# A nanobody against a SleB domain cell wall hydrolase

The starting design is a 123-residue nanobody directed at a cell wall hydrolase SleB domain-containing protein from Eubacteriales. All structures and binding effects here are model predictions, not experimental findings.

Target: MSESDIRLLARLITAEARGQPYAGQVAVGAVVMNRMRSKSFPDSVRAVIYQPGQFEPVANGHINTEPTETALKAARAAAAGEDPTGGALYFFNPAKTSNAFLWRRPHKVTIGDHRFTS

Starting nanobody: QVQLQESGGGLVQAGSSLRLACAATGSISSFNFVGWYRQAPGKQRGMVAIIFRSGSILYADSVKGRFTISRDNAKNTVYLQMNSLKPEDTATYYCHAYRRRRSRSDGPDINYWGQGTQVTVSS

This is the structural model for those sequences.
């Protein structure tokens, strides 16, 4: 991955997981990496992150916010292959979403406030 | 096929220690990680501690400083030392091993789970 890709991943982590434990920030980064390797998703970090309708921070512009140092560390760990979710493809905060598709997906693990699913 | 067998659970008083062991029937060094997860009644399964092939370790914030994960590759065993146990630590503890397939044509990732060991911490 390029440095620019790592910074983009860190911006997504910042927008999606600010205030979450470090393991949860690594897990968000790992979801993007897992998608990149899945036949169901685009095969680059940029294409996964900008896939229409997938990440609210892309739609509302929060993706353009400078990344935190913690999110940069988490992005590098995820890019190096650290994945505490065991291959999760989706995540959501149950307190913040009523999306039926996400709620129906098989649970893999909860880390912080996020539920990570297949 | 790799099988994972947990041991070391039990009923203990708050403030006590326990050491969980996860014995694998095959080499644990082949997995991207081996770790401990837990599930309390009515809750979703959550990450407790993971040791990656590289030796990097992640802990849940709620157990940092109290729990220690370690690995013995010669015995194909991963341990969880749990100190200063609290009633909130009461759960079934599962060993989990994960190996990522290297290519899209290799089929799905491999996830092995143990059957679980109960840890109950009374006040």
């Amino acid at each position: 991955m390029s440095e620019s890709d790592i910074r983009l991943l860190a911006r997504l982590i910042t927008a999606e997981a600010r205030g979450q434990p470090y393991a949860g920030q690594v897990a968000v980064g790992a979801v993007v990496m897992n998608r990149m390797r899945s036949k169901s998703f685009p095969d680059s970090v940029r294409a996964v992150i900008y896939q229409p309708g997938q990440f609210e921070p892309v739609a509302n512009g929060h993706i353009n916010t400078e990344p935190t140092e913690t999110a940069l560390k988490a992005a590098r760990a995820a890019a190096a292959g650290e994945d505490p979710t065991g291959g999760a493809l989706y995540f959501f905060n149950p307190a913040k979403t009523s999306n039926a598709f996400l709620w129906r997906r098989p649970h893999k693990v909860t880390i912080g406030d996020h539920r990570f699913t297949s | 096929q790799v099988q994972l067998q947990e041991s070391g659970g039990g009923l203990v008083q708050a403030g006590s220690s326990l050491r969980l062991a996860c014995a694998a029937t095959g080499s644990i060094s082949s997995f991207n990680f081996v770790g401990w997860y837990r599930q309390a009644p009515g809750k979703q399964r959550g990450m407790v501690a993971i040791i990656f092939r590289s030796g990097s370790i992640l802990y849940a914030d709620s157990v940092k400083g109290r729990f220690t994960i370690s690995r013995d590759n010669a015995k194909n065993t991963v341990y969880l030392q749990m100190n200063s146990l609290k009633p909130e630590d009461t759960a079934t503890y599962y060993c989990h091993a994960y190996r990522r397939r290297r290519s899209r044509s290799d089929g799905p990732d491999i996830n092995y789970w143990g059957q679980g060991t109960q840890v109950t911490v009374s006040s």

Numbering runs sequentially along each chain, without an antibody scheme. The nanobody's framework lies against the target's strand around Thr110. Its CDR1 and CDR2 meet the target's Glu82–Gly86 loop, while CDR3 reaches target Gly87, Arg37 and Lys39.

Each candidate carries replacements in the binder and is compared with the parent, the best design so far.

## Candidate 1

Problem. What is the net effect of Arg100Gln + Ile110Lys on binding?

Solution. A predicted gain. In CDR3, Arg100 forms a salt bridge with target Asp83 but sits near the like-charged target Arg37. Neutral Gln100 gives up the bridge and keeps the packing, plausibly relieving repulsion. Binder Tyr98 now hydrogen-bonds to Asp83, while position 110 makes no lasting contact either way. Both replacements carry forward.

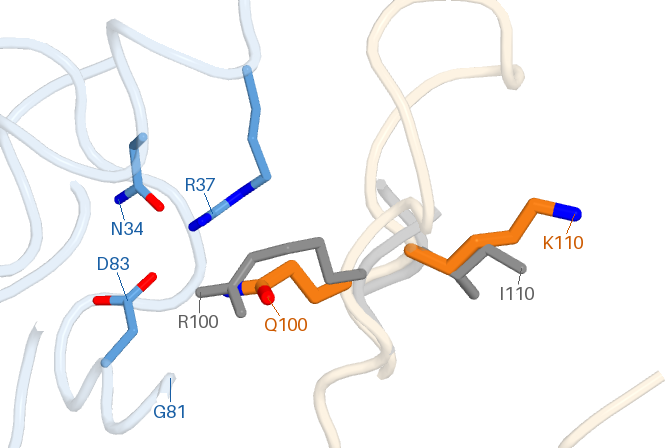
Arg100Gln + Ile110Lys near target Asn34, Arg37, Gly81 and Asp83, with old side chains gray, new ones orange and target residues blue. The close-ups each come from a single predicted structure, whose polar contacts are dashed; some don't hold up in repeat predictions, and the text doesn't count them.

## Candidate 2

Problem. Does Phe52Pro + Tyr98Asp make the binder stick better?

Solution. No, predicted binding is far worse, with no reliable pose. In the parent, CDR2's Phe52 packs against target Glu82 and Asp83, and CDR3's Tyr98 against target Asp83, Gly86 and Gly87. Both rings disappear, and aspartate may repel Asp83. The parent stays.

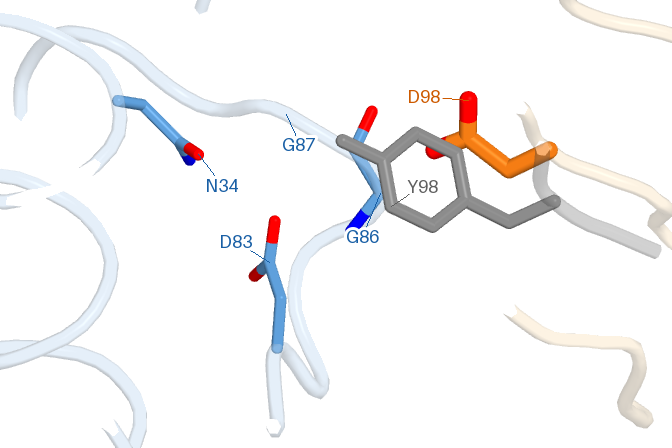
Tyr98Asp beside target Asp83, Gly86 and Gly87.

## Candidate 3

Problem. Assume Phe52Leu + Tyr98Glu is introduced. Is binding predicted to drop?

Solution. Yes, steeply, and again no convincing pose emerges. Leucine is hydrophobic and glutamate longer than aspartate, but neither offers a flat ring to the target's acidic loop. Their effects cannot be separated, and neither is kept.

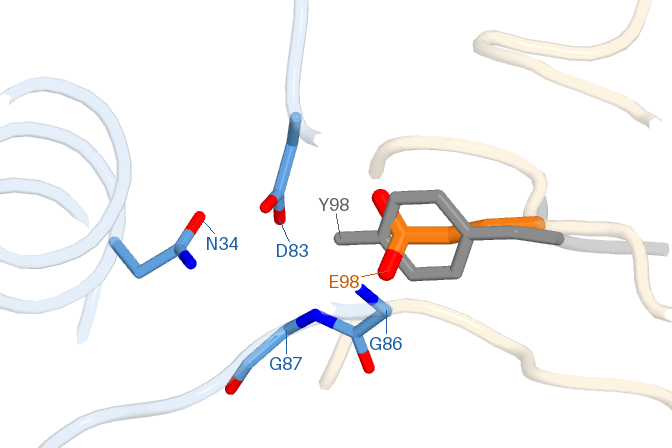
Tyr98Glu beside target Asp83, Gly86 and Gly87.

## Candidate 4

Problem. Is there any benefit from Phe31Leu + Ile50Val + Ser56Arg + Ile57Leu?

Solution. Yes, a predicted benefit. In CDR2, Arg56 turns serine's hydrogen bond with target Glu82 into a salt bridge with packing, a plausible source of the gain. Shorter Val50 loses contact with target Pro84, and positions 31 and 57 have no steady partners. Binder Asn111 newly packs against target Gly86. This becomes the parent.

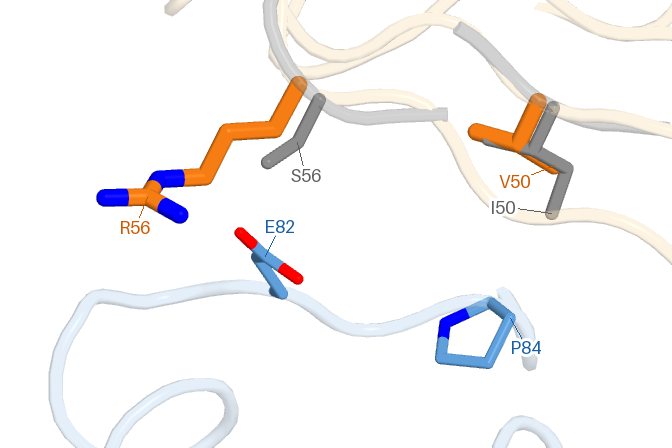
Ser56Arg + Ile50Val with target Glu82 and Pro84.

## Candidate 5

Problem. How would a binder carrying Arg104Phe + Asn111Arg fare?

Solution. Likely far worse, as the model cannot place it confidently. The parent's Arg104, in CDR3, hydrogen-bonds to the backbone of target Met36, Ser38 and Phe41 and forms a salt bridge with target Asp43. Phenylalanine's ring can do neither. Bulky Arg111 may also disturb asparagine's hydrogen bond to the target Gly86 backbone. The parent stays.

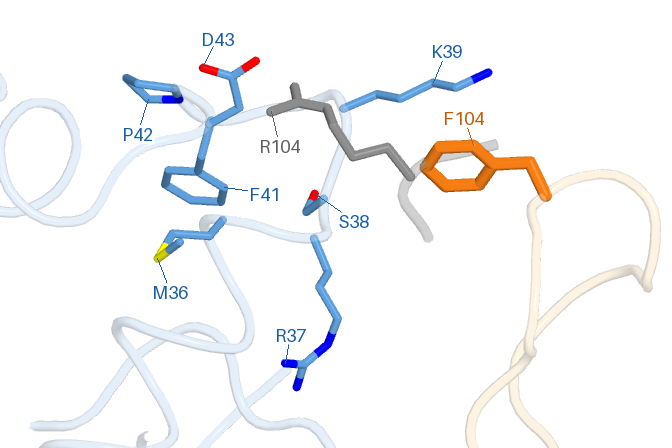
Arg104Phe, laid onto the parent's pose, beside the target's Met36–Asp43 stretch.

## Candidate 6

Problem. What is the net effect of Tyr59Phe + Gln100Leu + Arg104Lys + Ser105Ala?

Solution. A large predicted loss. Lys104 keeps the charge but holds no steady contact, suggesting that arginine's branched hydrogen-bonding group matters. Leu100 still packs against target Arg37, Phe59 still grazes target Ala23, and Ala105 loses a faint contact with target Lys39. Binder Tyr98, Arg101 and Asn111 also lose packing. Nothing carries forward.

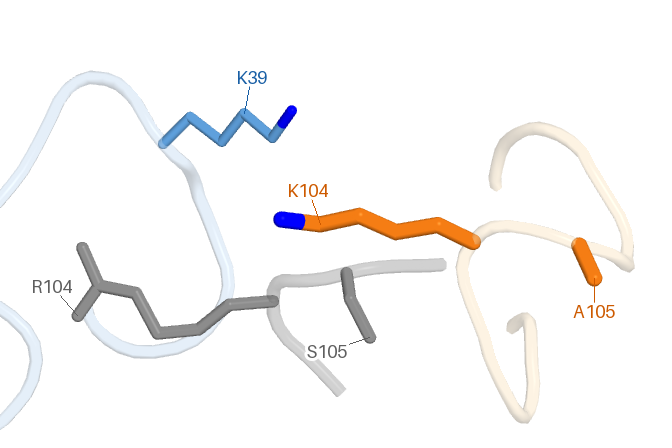
Arg104Lys + Ser105Ala near target Lys39, with the old binder laid onto the new pose.

## Candidate 7

Problem. Does Arg56Lys + Tyr98Asp improve binding?

Solution. No, it is predicted to be much weaker, without a dependable pose. Lysine could in principle still pair with target Glu82. Suspicion therefore falls on Asp98, which again trades a ring for negative charge near target Asp83. The parent stays.

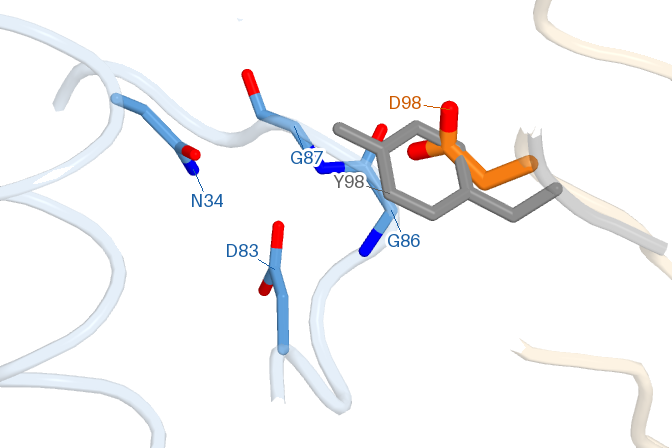
Tyr98Asp beside target Asp83, Gly86 and Gly87.

## Candidate 8

Problem. With Arg101Asp + Arg104Tyr, is binding predicted to drop?

Solution. Yes, sharply. In CDR3, Arg101 packs against target Arg37 and hydrogen-bonds to its backbone. Asp101 does neither, despite its complementary charge. Tyr104 only brushes target Lys39, losing arginine's backbone bonds and salt bridge. CDR3 appears to lose its anchorage, and the candidate is dropped.

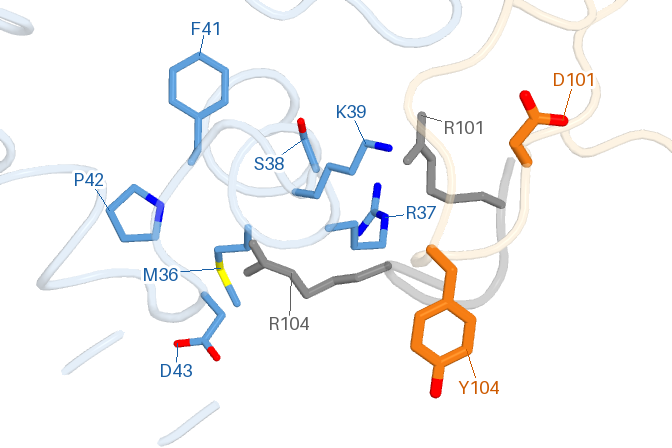
Arg104Tyr + Arg101Asp beside the target's Met36–Asp43 stretch.

## Candidate 9

Problem. Does Phe33Ser + Arg53Ser bring any benefit?

Solution. Yes, a large predicted one. CDR1's Phe33 packs against target Asp83, Pro84 and Gly86, whereas Ser33 just grazes Asp83. Position 53 in CDR2 has no steady contact before or after. Binder Tyr98 gains a hydrogen bond to the target Gly87 backbone, so removing bulk may let it settle, but the contacts do not fully explain the gain. This becomes the parent.

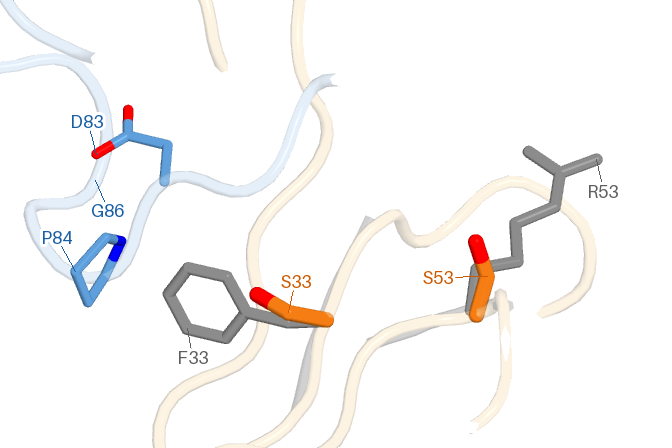
Phe33Ser + Arg53Ser with target Asp83, Pro84 and Gly86.

## Candidate 10

Problem. How would Phe52Leu + Tyr98Ala compare with the parent?

Solution. Likely much worse, with no trustworthy pose. Alanine cannot supply tyrosine's packing or its hydrogen bonds to target Asp83 and Gly87. No acid is added this time, so repulsion is not needed for a loss when both rings go. The parent stays.

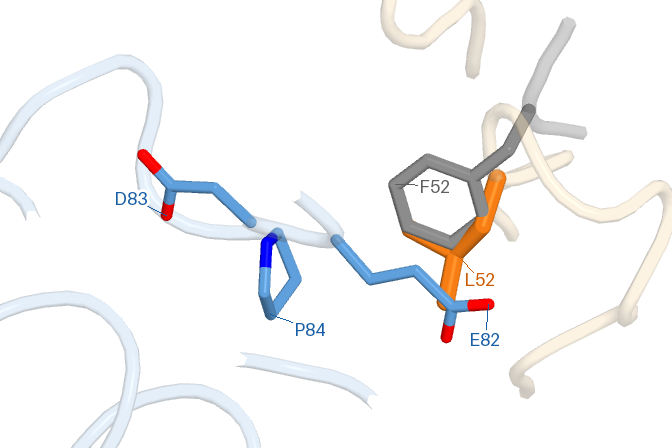
Phe52Leu beside target Glu82, Asp83 and Pro84.

## Candidate 11

Problem. What net effect does Ser33Arg + Asp109Thr have?

Solution. A large predicted loss. Arg33 packs against target Pro84, while CDR3's Thr109, like the aspartate, only skims the target. Binder Tyr98 loses its bond to target Gly87, and binder Gln100 and Asn111 lose packing. This fits crowding at position 33, although Thr109 may contribute. Neither is kept.

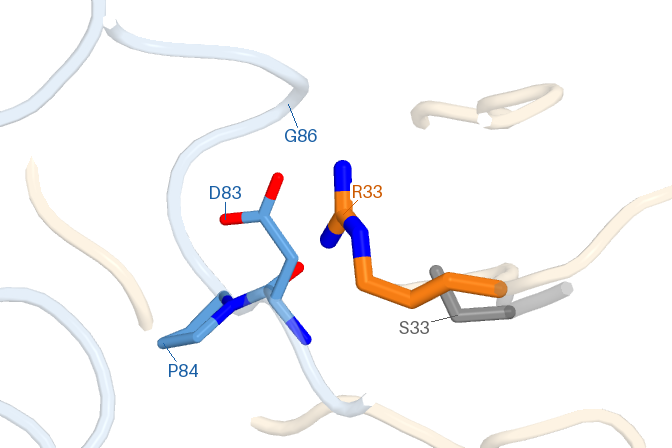
Ser33Arg with target Asp83, Pro84 and Gly86.

## Candidate 12

Problem. Does Phe52Leu + Asp109Gln tighten binding?

Solution. No, it is predicted to weaken greatly. Leu52 reaches target Glu82 but no longer Asp83, and Gln109 makes only glancing contacts. Binder Gln100 and Arg101 let go of target Arg37, which new hydrogen bonds from the framework and binder Ser54 apparently cannot offset. Either replacement could be responsible. The parent stays.

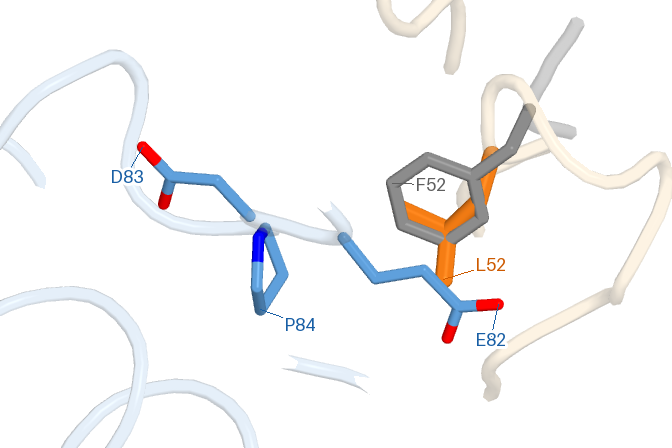
Phe52Leu beside target Glu82, Asp83 and Pro84.

## Candidate 13

Problem. Assume Gln100Lys + Arg101Leu + Arg102Tyr + Pro108Asp. Is binding predicted to drop?

Solution. No, it is predicted to stay about level. Lys100 keeps glutamine's packing against target Arg37 and its hydrogen bond to the target Gly81 backbone, so positive charge is tolerable here. Leu101 loses packing but bonds to Arg37 through its own backbone. Tyr102 and Asp108 have no steady partners. New packing by binder Met47, Asp61 and Asp106 may compensate. The parent stays.

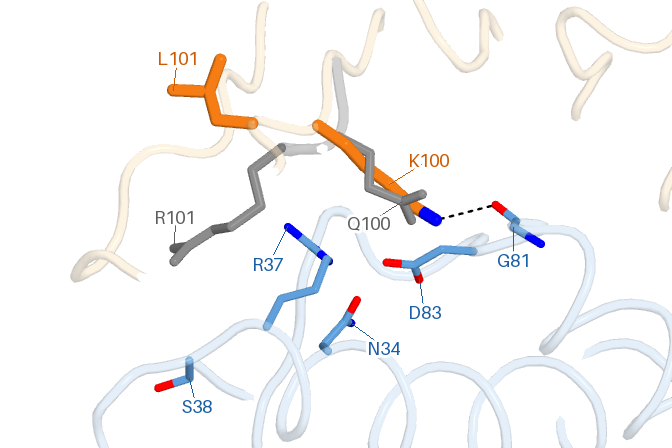
Gln100Lys + Arg101Leu near target Arg37, Gly81 and Asp83.

## Candidate 14

Problem. Is anything gained from Phe52Trp + Arg101Leu?

Solution. No, the pair is a predicted liability. Trp52 packs against target Glu82 but loses Asp83. Leu101 again keeps only a backbone bond to target Arg37, which gains a salt bridge with binder Asp109. Since Leu101 is tolerated in candidate 13, the larger ring is the likelier cause. Neither carries forward.

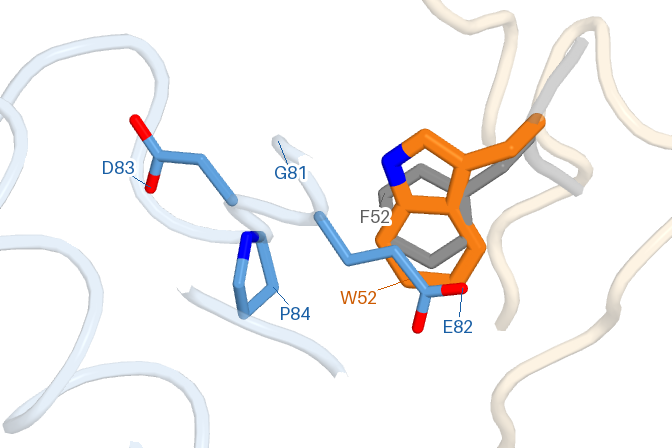
Phe52Trp beside target Gly81, Glu82, Asp83 and Pro84.

## Candidate 15

Problem. How would a binder with Phe52Tyr + Asp106Glu fare?

Solution. Likely on par with the parent. Tyr52 packs against target Glu82 and hydrogen-bonds to the target Asp83 backbone, apparently a fair substitute for phenylalanine. Position 106 in CDR3 has no steady contact either way, and binder Met47 loses packing against target Ala23. The parent stays.

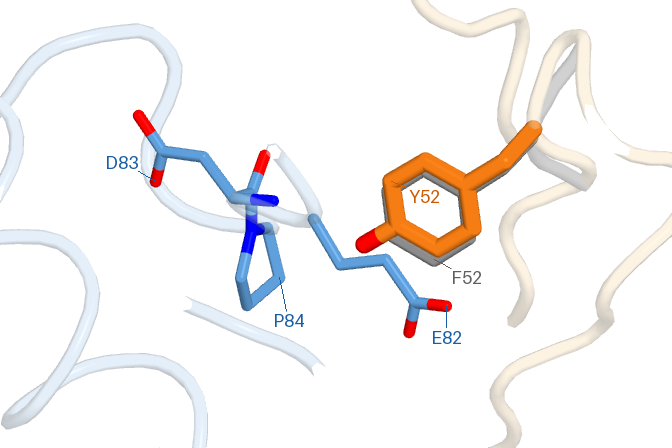
Phe52Tyr beside target Glu82, Asp83 and Pro84.

## The final design

Candidate 9 is the best overall, with a confidently modelled interface and predicted binding far better than the start. It carries Phe31Leu + Phe33Ser + Ile50Val + Arg53Ser + Ser56Arg + Ile57Leu + Arg100Gln + Ile110Lys.

Final nanobody: QVQLQESGGGLVQAGSSLRLACAATGSISSLNSVGWYRQAPGKQRGMVAVIFSSGRLLYADSVKGRFTISRDNAKNTVYLQMNSLKPEDTATYYCHAYRQRRSRSDGPDKNYWGQGTQVTVSS

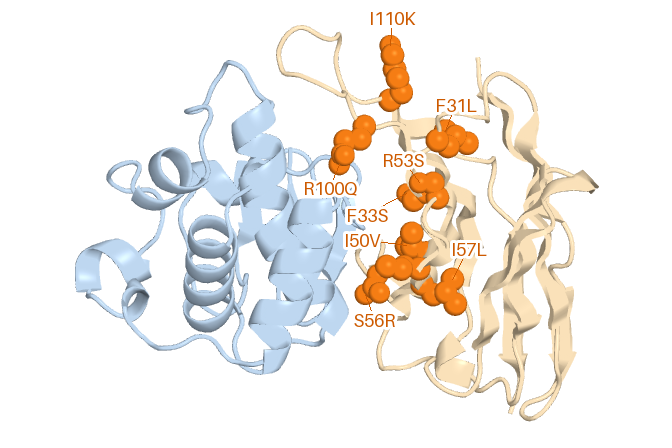
The final complex, with the target pale blue, the binder pale orange and side chains that differ from the start as orange spheres.

## What this target wants

Every candidate combines replacements, so preferences at single positions are inferences. Along the target's Glu82–Gly87 loop, the predictions favor binder Tyr98 for packing and hydrogen bonds, phenylalanine or tyrosine at 52, arginine at 56, a small residue at 33 and Asn111 against the backbone.

On the target's Met36–Asp43 stretch, they favor binder Arg104, with Gln100 and Arg101 against target Arg37, although lysine at 100 and leucine at 101 can be tolerated.

The binder's framework residues Tyr37, Gln44, Arg45 and Met47 hold the target's His107–Ile111 segment, while CDR2's Leu58 supplies hydrophobic packing against target Tyr22, Ala23, Val26 and Pro84. None of these binder positions is varied here.

The predictions argue against acids or alanine at binder position 98, proline, leucine or tryptophan at 52, bulk at 33, and lysine or aromatic rings at 104. Replacing binder Asp109 also calls for caution, since both candidates that do so are predicted to bind far worse.